# Side-chain swaps in an antibody Fv against TsaB

The target is TsaB, the tRNA (adenosine(37)-N6)-threonylcarbamoyltransferase complex dimerization subunit type 1, from a Candidatus Saccharibacteria bacterium.

Target sequence: MNILAIRTDKPEAELYAYKDKVELGQLKWQAHLKLSGTIHQKIEEILNKSSISLSELGGIVVFEGPGSFTGLRIGITVANALAYAQAIPVVACAGDDWLNEGIDRLASGNNDKIAKPEYGAPPHITQPRK

Starting Fv, numbered sequentially along each chain: VH: QVQLVQSGAEVKKPGSSVKVSCKASGYTSTNYSIWWVRQAPGQGLEYLGYILPYPDITNYNEKFKGRVTITADKSTSTAYMELSSLRSEDTAVYYCARRDVPSPNSPPRMVWGQGTMVTVSS VL: DVVMTQSPLSLPVTLGQPASISCRSSQSFEELKLYSVVNWFQQRPGQSPRRLIYKESNRDSGVPDRFSGSGSGTDFTLKISRVEAEDVGVYYCMQILPFLSTFGQGTKLEIK

Modelled complex:
């Protein structure tokens, strides 16, 4: 299973690519206030570096927090949009072992369907009905 | 095998509403979305919106926003599409379709209902 | 708004010959390609639609290998290597986005 992992709780954003338990690559950059303008290109960059096409993605791990409200919202929105488009599972995880926990959850067939941040308020990641 | 069975044909007057049901039968999972699509006589397919029944998230085509409501009853494995303020141009066959998310025990599948003819006439 | 434009709209084909259907998305922004996929559907006369190809090039279960999909960005193609009588129907491309999904106009395939 090819896995993209996304973490955007701090000014330094993080992306990881895995095949099962084997790390294929990582990408970190100072996103500070520019996360929404940079994350799309950085996702393309890590997939290219890891020789993974979008159609080959099997699952997404996203860090749910705690952390920056704006940063988490952007990363989780991107994770949910990718999961919907590719029709693949997404899991949200926290703590120091979030990435390994997320990979294990995907391997067990878990799917959160919509990842949610953990910062005390509901995210605006869904398109509300008027 | 998953099958989608839709409610029967309906004849409606302009200005009224119609509610079409879509019941899933067979072995099912919670990792899916239900699409609603329509086809006017002699015309192409037109997307209306979707629901993720778990955790009950909807999205609508902006063209139909305000007139279409998509819901799901998870206890009966049934999705519903309601279209209000009907017009003659809403005469169409209405389809539901189920889009499964892959998992270790669930291959990627898409299954369509048989369609429901809705005729809007005075 | 995204418009999917299919070509041709009518496709008469001799049995056993190849067929090709093109689909072009009006969407050109690079960032949207991450969040969109293109599927292909077949609708035989009097039947519900059936997915043939998902995520540009993957055949759905039970779809014969004479069907193939390709393309990226804004240009997508469905090919049938050898047309059979059962292939008569209307073929649709569809671009799927989180907030908006759009069908092409359809291509009617007929045996001439």
């Amino acid at each position: 299973m090819n896995i993209l992992a996304i973490r955007t709780d701090k000014p330094e954003a993080e992306l990881y690519a895995y095949k099962d338990k084997v790390e294929l690559g990582q990408l970190k950059w100072q996103a500070h206030l520019k996360l929404s303008g940079t994350i799309h290109q950085k996702i393309e960059e890590i997939l290219n570096k890891s020789s993974i096409s979008l159609s080959e993605l099997g699952g997404i791990v996203v860090f749910e927090g705690p952390g920056s409200f704006t940063g988490l919202r952007i990363g989780i929105t991107v994770a949910n949009a990718l999961a919907y488009a590719q029709a693949i599972p997404v899991v949200a995880c926290a703590g120091d072992d979030w990435l390994n926990e997320g990979i294990d959850r995907l391997a067990s067939g878990n799917n959160d369907k919509i990842a949610k941040p953990e910062y005390g308020a509901p995210p605006h990641i869904t398109q509300p009905r008027k | 095998q998953v099958q989608l069975v839709q409610s029967g044909a309906e004849v409606k007057k302009p200005g009224s509403s119609v509610k079409v049901s879509c019941k899933a039968s067979g072995y099912t999972s919670t990792n899916y979305s239900i699409w609603w699509v329509r086809q006017a006589p002699g015309q192409g397919l037109e997307y209306l919106g979707y629901i993720l029944p778990y955790p009950d998230i909807t999205n609508y085509n902006e063209k139909f926003k305000g007139r279409v409501t998509i819901t799901a009853d998870k206890s009966t494995s049934t999705a519903y599409m309601e279209l209000s303020s009907l017009r003659s141009e809403d005469t169409a066959v209405y389809y539901c379709a189920r889009r499964d998310v892959p998992s270790p025990n669930s291959p990627p599948r898409m299954v369509w209902g048989q369609g429901t003819m809705v005729t809007v006439s005075s | 708004d995204v418009v999917m434009t299919q070509s041709p709209l009518s496709l008469p084909v001799t049995l056993g010959q190849p067929a090709s259907i093109s689909c072009r998305s009006s969407q050109s922004f690079e960032e949207l390609k991450l969040y969109s996929v293109v599927n292909w559907f077949q609708q035989r006369p009097g039947q519900s639609p059936r997915r043939l190809i998902y995520k540009e090039s993957n055949r759905d279960s039970g779809v014969p290998d004479r069907f193939s999909g390709s393309g990226s960005g804004t240009d997508f193609t469905l090919k049938i290597s050898r047309v059979e009588a059962e292939d008569v129907g209307v073929y649709y491309c569809m671009q799927i986005l989180p907030f908006l999904s759009t069908f092409g106009q359809g291509t009617k395939l007929e045996i001439k």

Every structure and binding effect described here is a computed prediction, not a measurement.

## The VL loops against target residues 40 to 86

The first variant swaps VL tyrosine 35 to asparagine, in CDR-L1, and is strongly disfavored by the calculation. In the template, meaning the best design so far, this tyrosine hydrogen-bonds to target His40 and rests against His40, Val78, Ala81 and Leu82. Asparagine can form hydrogen bonds but is probably too short and polar to cover this largely nonpolar patch. No reliable binding arrangement emerges, and the starting design remains the template.

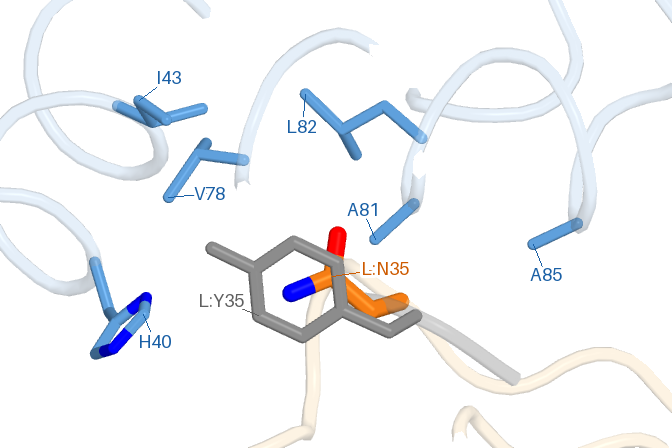
VL tyrosine 35 (old side chain, gray) to asparagine (new, orange) is overlaid on the template's pose, with target residues including His40, Val78 and Leu82 in blue. Only one of the repeated predictions is pictured each time, with dashes for its possible hydrogen bonds; the text follows the consensus of the predictions, so the two can differ.

Swapping VL lysine 55 to phenylalanine in CDR-L2, together with VL isoleucine 96 to leucine in CDR-L3, is predicted to be very harmful. The lysine donates hydrogen bonds to the backbone of target Ser55 and Gln86, which a phenyl ring cannot do. The isoleucine lies against target Tyr84, where leucine's different branching could alter the fit. The variant cannot be placed with confidence, and either swap could be responsible.

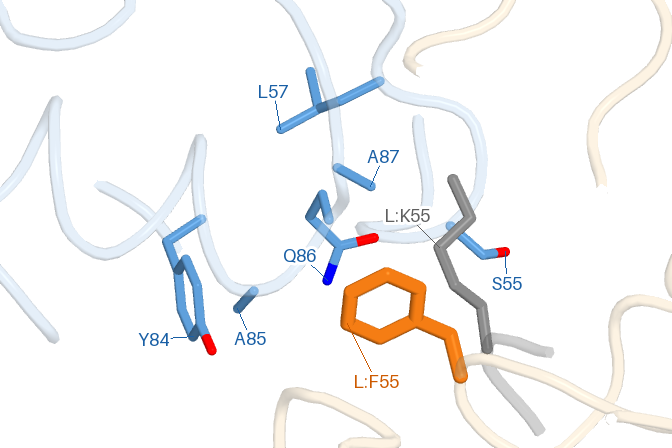
VL lysine 55 to phenylalanine is superimposed on the template's pose near target Ser55 and Gln86.

## The CDR3 loops around target Tyr84 and Ala87

Next come VH serine 103 to threonine in CDR-H3 and VL proline 98 to glycine in CDR-L3, a pair predicted to stabilize the complex greatly. Neither residue at VH 103 makes a lasting target contact, and glycine only grazes target Ala81 and Tyr84, where the proline sits snugly.

The gains appear elsewhere: VH Trp35 hydrogen-bonds to target Tyr84, VH Val101 reaches target Ala87, and VL Val37 meets target Gln86, although some packing at target Gly109, Ile114 and Gln127 is lost. Removing a rigid proline may let the loops settle differently, but its effect cannot be separated from the threonine's. Both swaps enter the template.

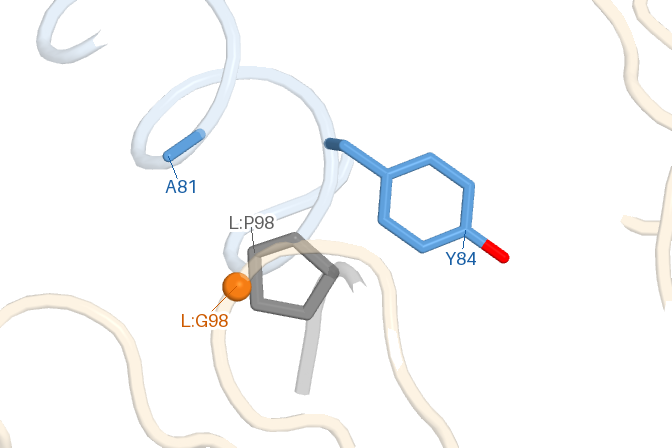
VL proline 98 to glycine appears beside target Ala81 and Tyr84.

The calculation favors a single CDR-H3 swap, VH proline 102 to glycine. Proline simply leans on target Ala87, whereas glycine forms a backbone-to-backbone hydrogen bond with it. Glycine has the amide hydrogen that proline lacks and far more torsional freedom, either of which could permit this bond. VH Tyr54 also gains contact with target Lys113, and VH Pro104 with target Met1. The glycine is carried forward.

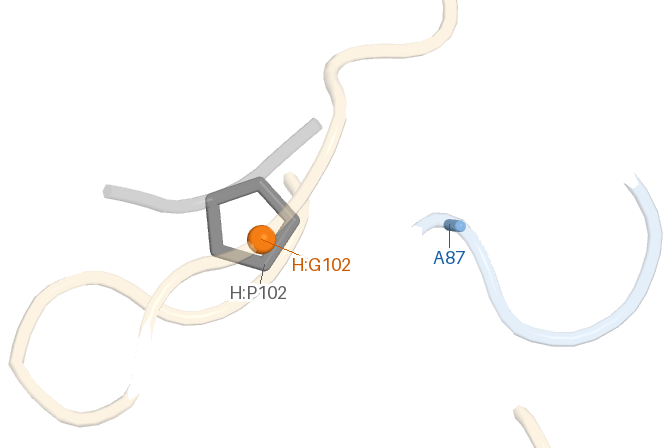
VH proline 102 to glycine is shown with target Ala87.

VH aspartate 100 to proline in CDR-H3, with VL phenylalanine 99 to isoleucine in CDR-L3, is predicted to be highly deleterious. The aspartate only brushes target Ala87, while the phenylalanine spreads over target Asn80, Ala81 and Tyr84. Proline might distort the VH loop, and isoleucine lacks the ring's broad face. Without a dependable model of the new complex, both explanations remain conjecture.

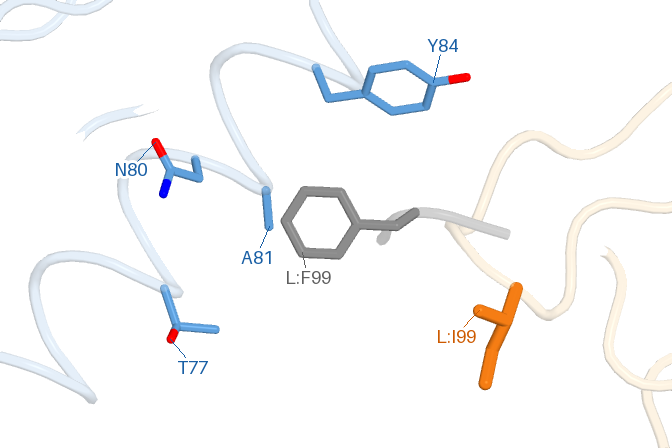
VL phenylalanine 99 to isoleucine is laid over the template's pose beside target Asn80, Ala81 and Tyr84.

On its own, VL glycine 98 to glutamate is predicted to be neutral. Glutamate settles against target Asn80, Ala81 and Tyr84, and the neighboring VL Phe99 loses those same contacts, so one side chain seems to stand in for the other. Position 98 evidently need not be tiny: if it contributes to the earlier gain, losing proline is the likelier reason. The template keeps glycine.

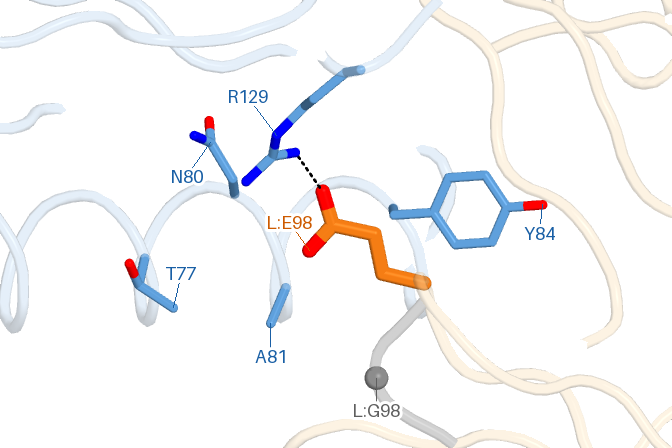
VL glycine 98 to glutamate is drawn with target Thr77, Asn80, Ala81, Tyr84 and Arg129.

## Along the target's helices

Combining VH proline 55 to glycine in CDR-H2 with VL tyrosine 35 to tryptophan is predicted to destabilize the complex severely. Glycine gives up most of the proline's contact with target Ile114. Tryptophan still meets target Val78 and Ala81 but loses Leu82 and His40, including the hydrogen bond. A larger ring need not cover more of a site, though the VH swap may share the blame.

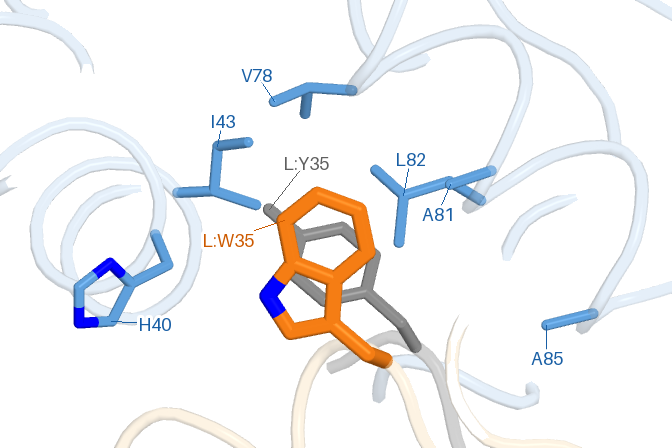
VL tyrosine 35 to tryptophan is seen among target His40, Val78, Ala81 and Leu82.

Two CDR-L1 swaps, VL lysine 33 to tyrosine and VL valine 37 to aspartate, are heavily disfavored by the calculation when made together. The lysine forms a salt bridge with target Glu44, which uncharged tyrosine cannot preserve. The valine sits against target Ala85 and Gln86, where a carboxylate would probably pay a price for shedding water. No trustworthy pose is available to check either idea.

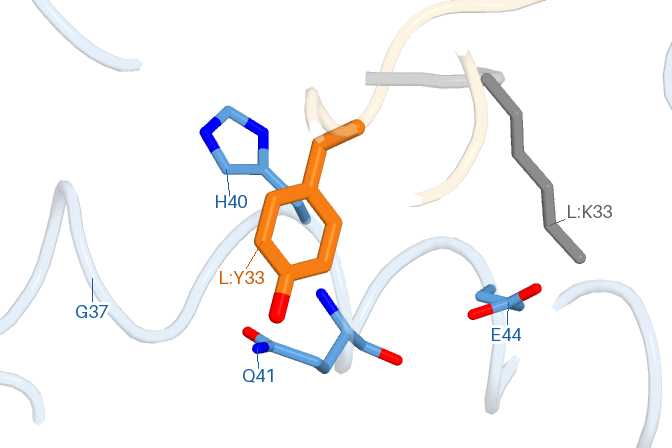
VL lysine 33 to tyrosine is placed on the template's pose near target His40, Gln41 and Glu44.

In CDR-L3, VL isoleucine 96 to valine plus VL phenylalanine 99 to tyrosine is predicted to be very harmful. The isoleucine touches target Tyr84 and Ala85, next to the phenylalanine's patch on the same helix. Valine removes one carbon, perhaps leaving a gap, and tyrosine adds a hydroxyl that needs room and a partner. Conservative as the swaps look, the Fv no longer has a well-defined position on the target.

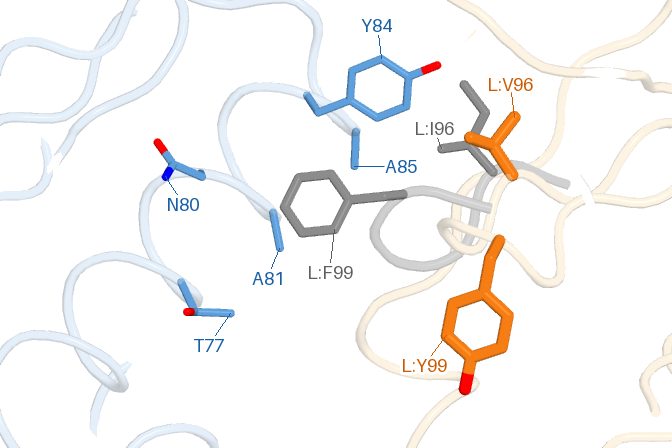
VL phenylalanine 99 to tyrosine and isoleucine 96 to valine are overlaid on the template's pose by target Ala81, Tyr84 and Ala85.

The next variant pairs VH proline 108 to isoleucine, in CDR-H3, with VL lysine 55 to glutamine, and is predicted to be strongly deleterious. In the template, the proline abuts target Ala87 and the lysine hydrogen-bonds to the backbone of target Gln86. Glutamine is a shorter, uncharged donor, and replacing proline may loosen the VH loop. The modelled arrangement is too uncertain to show which matters.

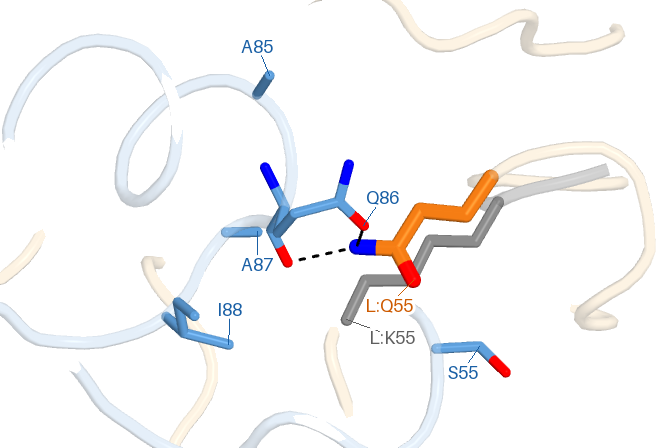
VL lysine 55 to glutamine is pictured with target Ser55, Gln86 and Ala87.

VL lysine 33 to threonine with VL isoleucine 96 to phenylalanine is predicted to destabilize the complex sharply. Threonine cannot make the salt bridge to target Glu44, and a phenyl ring may crowd target Tyr84 and Ala85, but the new contacts cannot be read reliably. Leucine, valine and phenylalanine at VL 96 all fare badly, always alongside a second swap, so a need for isoleucine is only suggested.

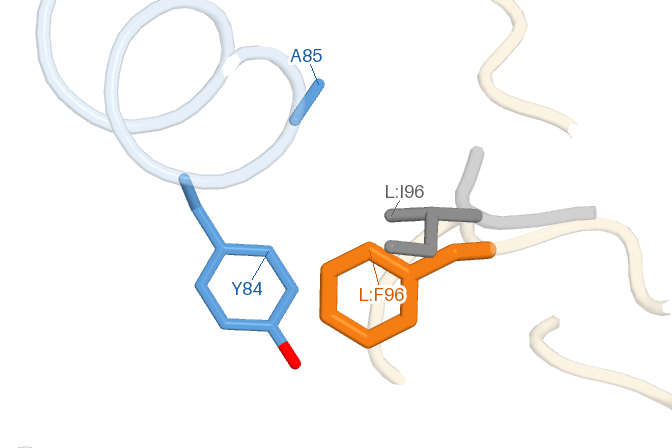
VL isoleucine 96 to phenylalanine is set onto the template's pose next to target Tyr84 and Ala85.

## The target's Lys113 loop and the middle of the interface

VH tyrosine 54 to serine in CDR-H2, together with VL leucine 97 to serine in CDR-L3, is predicted to be beneficial. The VH serine keeps only a trace of the tyrosine's contact with target Lys113, while the backbone of VH Thr30 gains a hydrogen bond to that lysine. The VL serine skims target Tyr84, whereas the leucine has no consistent partner.

Nearby, VL Phe99 leaves target Asn80 and Ala81 for Gln127, VL Tyr35 picks up target Pro128, and VL Ile96 loses target Tyr84. The benefit plausibly comes from this rearrangement, and neither swap can claim it alone. Both join the template.

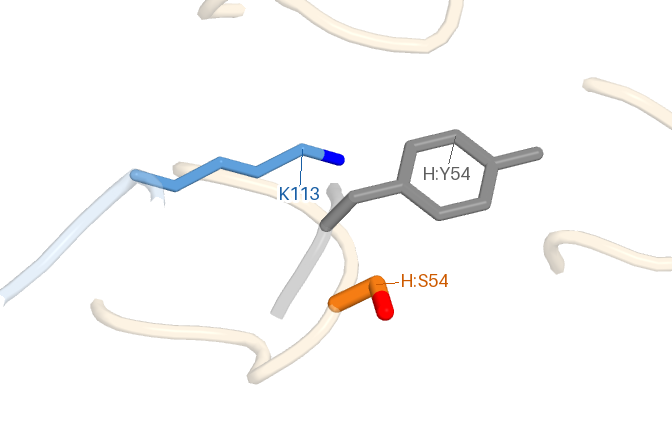
VH tyrosine 54 to serine is displayed beside target Lys113.

With VH tryptophan 35 to phenylalanine in CDR-H1 and VH arginine 99 to glycine in CDR-H3, the variant is strongly disfavored by the calculation. The tryptophan hydrogen-bonds to target Tyr84, and the arginine to the backbone of target Tyr84 and Ala85. Neither replacement has a side-chain donor, which may explain why no convincing complex forms in the model.

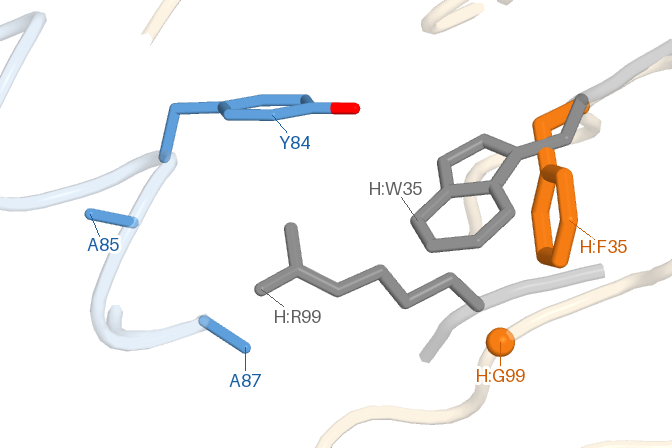
VH arginine 99 to glycine and tryptophan 35 to phenylalanine are superimposed on the template's pose near target Tyr84, Ala85 and Ala87.

Swapping VH valine 101 to phenylalanine and VL phenylalanine 99 to glutamine is predicted to be highly harmful. The valine nestles against target Ala87, Ile88 and Pro89, and VL Phe99 now lies along target Thr126, Gln127 and Pro128. The variant docks differently, with the new VH ring on target Ala94 and the glutamine lacking a steady partner. Excess bulk at one site, lost aromatic packing at the other, or both could drive the move.

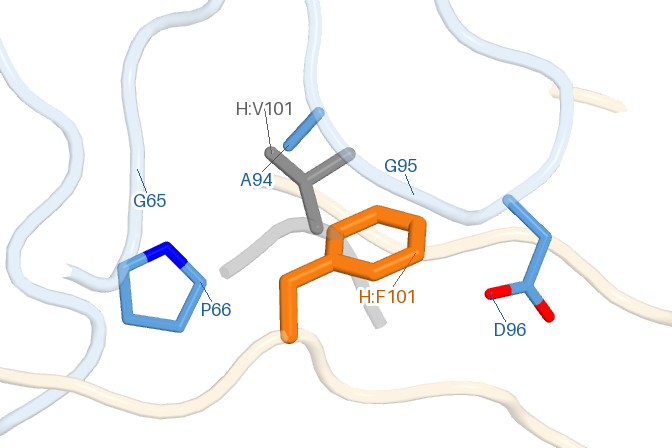
VH valine 101 to phenylalanine is shown near target Pro66, Ala94 and Asp96, with the template laid onto the variant's pose.

A lone swap, VL tyrosine 35 to phenylalanine, is predicted to destabilize the complex greatly. The ring still contacts target His40, Val78, Ala81 and Leu82, but the hydrogen bond to His40 and the contact with Pro128 disappear. VL Leu32 and Phe99 also let go of target Gln127, and new packing at target Asn80, Tyr84 and Ala87 does not compensate. Since only the hydroxyl is removed, that group appears critical, probably by anchoring the ring at target His40.

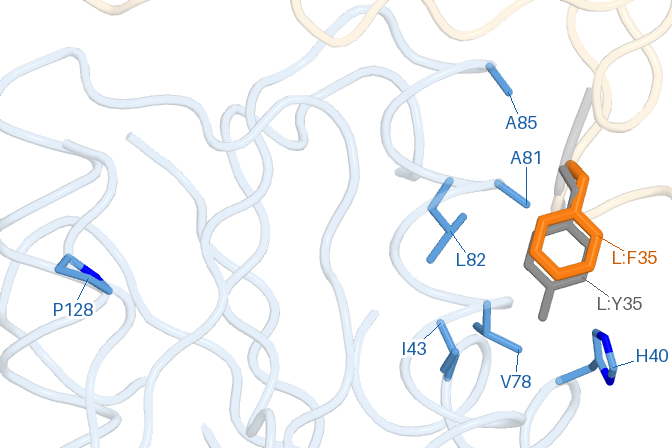
VL tyrosine 35 to phenylalanine appears with target His40, Val78, Ala81, Leu82 and Pro128.

VH leucine 52 to asparagine in CDR-H2 and VL serine 36 to glycine in CDR-L1 are jointly predicted to be very deleterious. The leucine makes only glancing contact with target Tyr84, Lys113 and Ile125, as does the serine with target Ala85. Asparagine moves against target Lys113, glycine has no stable contact, and the Fv shifts, separating VH Asn31 from target Asn111 and VH Pro55 from target Ile114. Residues that hardly touch the target may still position those that do.

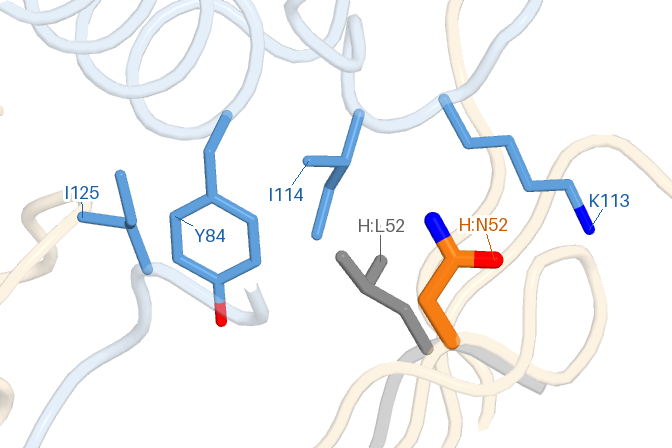
VH leucine 52 to asparagine is drawn among target Tyr84, Lys113, Ile114 and Ile125.

Within CDR-H3, VH arginine 99 to threonine plus VH valine 101 to threonine is heavily disfavored by the calculation. Threonine is probably too short to reproduce arginine's bonds to the backbone of target Tyr84 and Ala85. At VH 101 it keeps valine's shape but would bring a hydroxyl to nonpolar target Ala87, Ile88 and Pro89. No credible pose emerges, and the template stands.

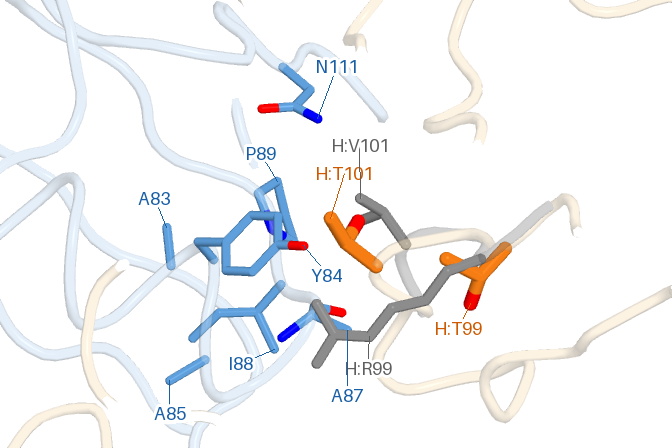
VH valine 101 to threonine and arginine 99 to threonine are overlaid on the template's pose by target Tyr84, Ala85, Ala87, Ile88 and Pro89.

## The interface as a whole

The best design carries VH Ser54, Gly102 and Thr103 with VL Ser97 and Gly98, and the calculation favors it over the start by a wide margin.

Its sequence: VH: QVQLVQSGAEVKKPGSSVKVSCKASGYTSTNYSIWWVRQAPGQGLEYLGYILPSPDITNYNEKFKGRVTITADKSTSTAYMELSSLRSEDTAVYYCARRDVGTPNSPPRMVWGQGTMVTVSS VL: DVVMTQSPLSLPVTLGQPASISCRSSQSFEELKLYSVVNWFQQRPGQSPRRLIYKESNRDSGVPDRFSGSGSGTDFTLKISRVEAEDVGVYYCMQISGFLSTFGQGTKLEIK

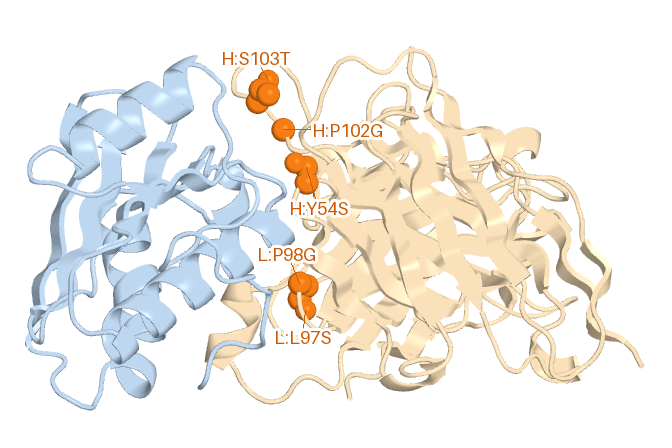
The whole complex shows the target in pale blue and the Fv in pale orange, with side chains that differ from the start as orange spheres.

The predictions favor a binder that combines close nonpolar packing with well-placed hydrogen bonds. The clearest preference is tyrosine at VL 35, with its ring on target Val78, Ala81 and Leu82 and its hydroxyl available to His40. A single swap also supports glycine over proline at VH 102, where the backbone bonds to target Ala87.

Paired swaps give less certain guidance. Around target Tyr84 to Gln86, the predictions favor keeping the donors VH Trp35, VH Arg99 and VL Lys55. They also favor compact nonpolar side chains at VH Val101, VL Val37 and VL Ile96, and phenylalanine at VL 99 against target Thr126 to Pro128. Serine is sufficient at VH 54 and VL 97, and VL 98 accepts glycine or glutamate.

The calculations argue against stripping those donors, adding charge or bulk at the close nonpolar contacts, and placing proline at VH 102 or, more tentatively, VH 100 and VL 98. They also caution against assuming a swap is safe because it is conservative or the residue makes little contact.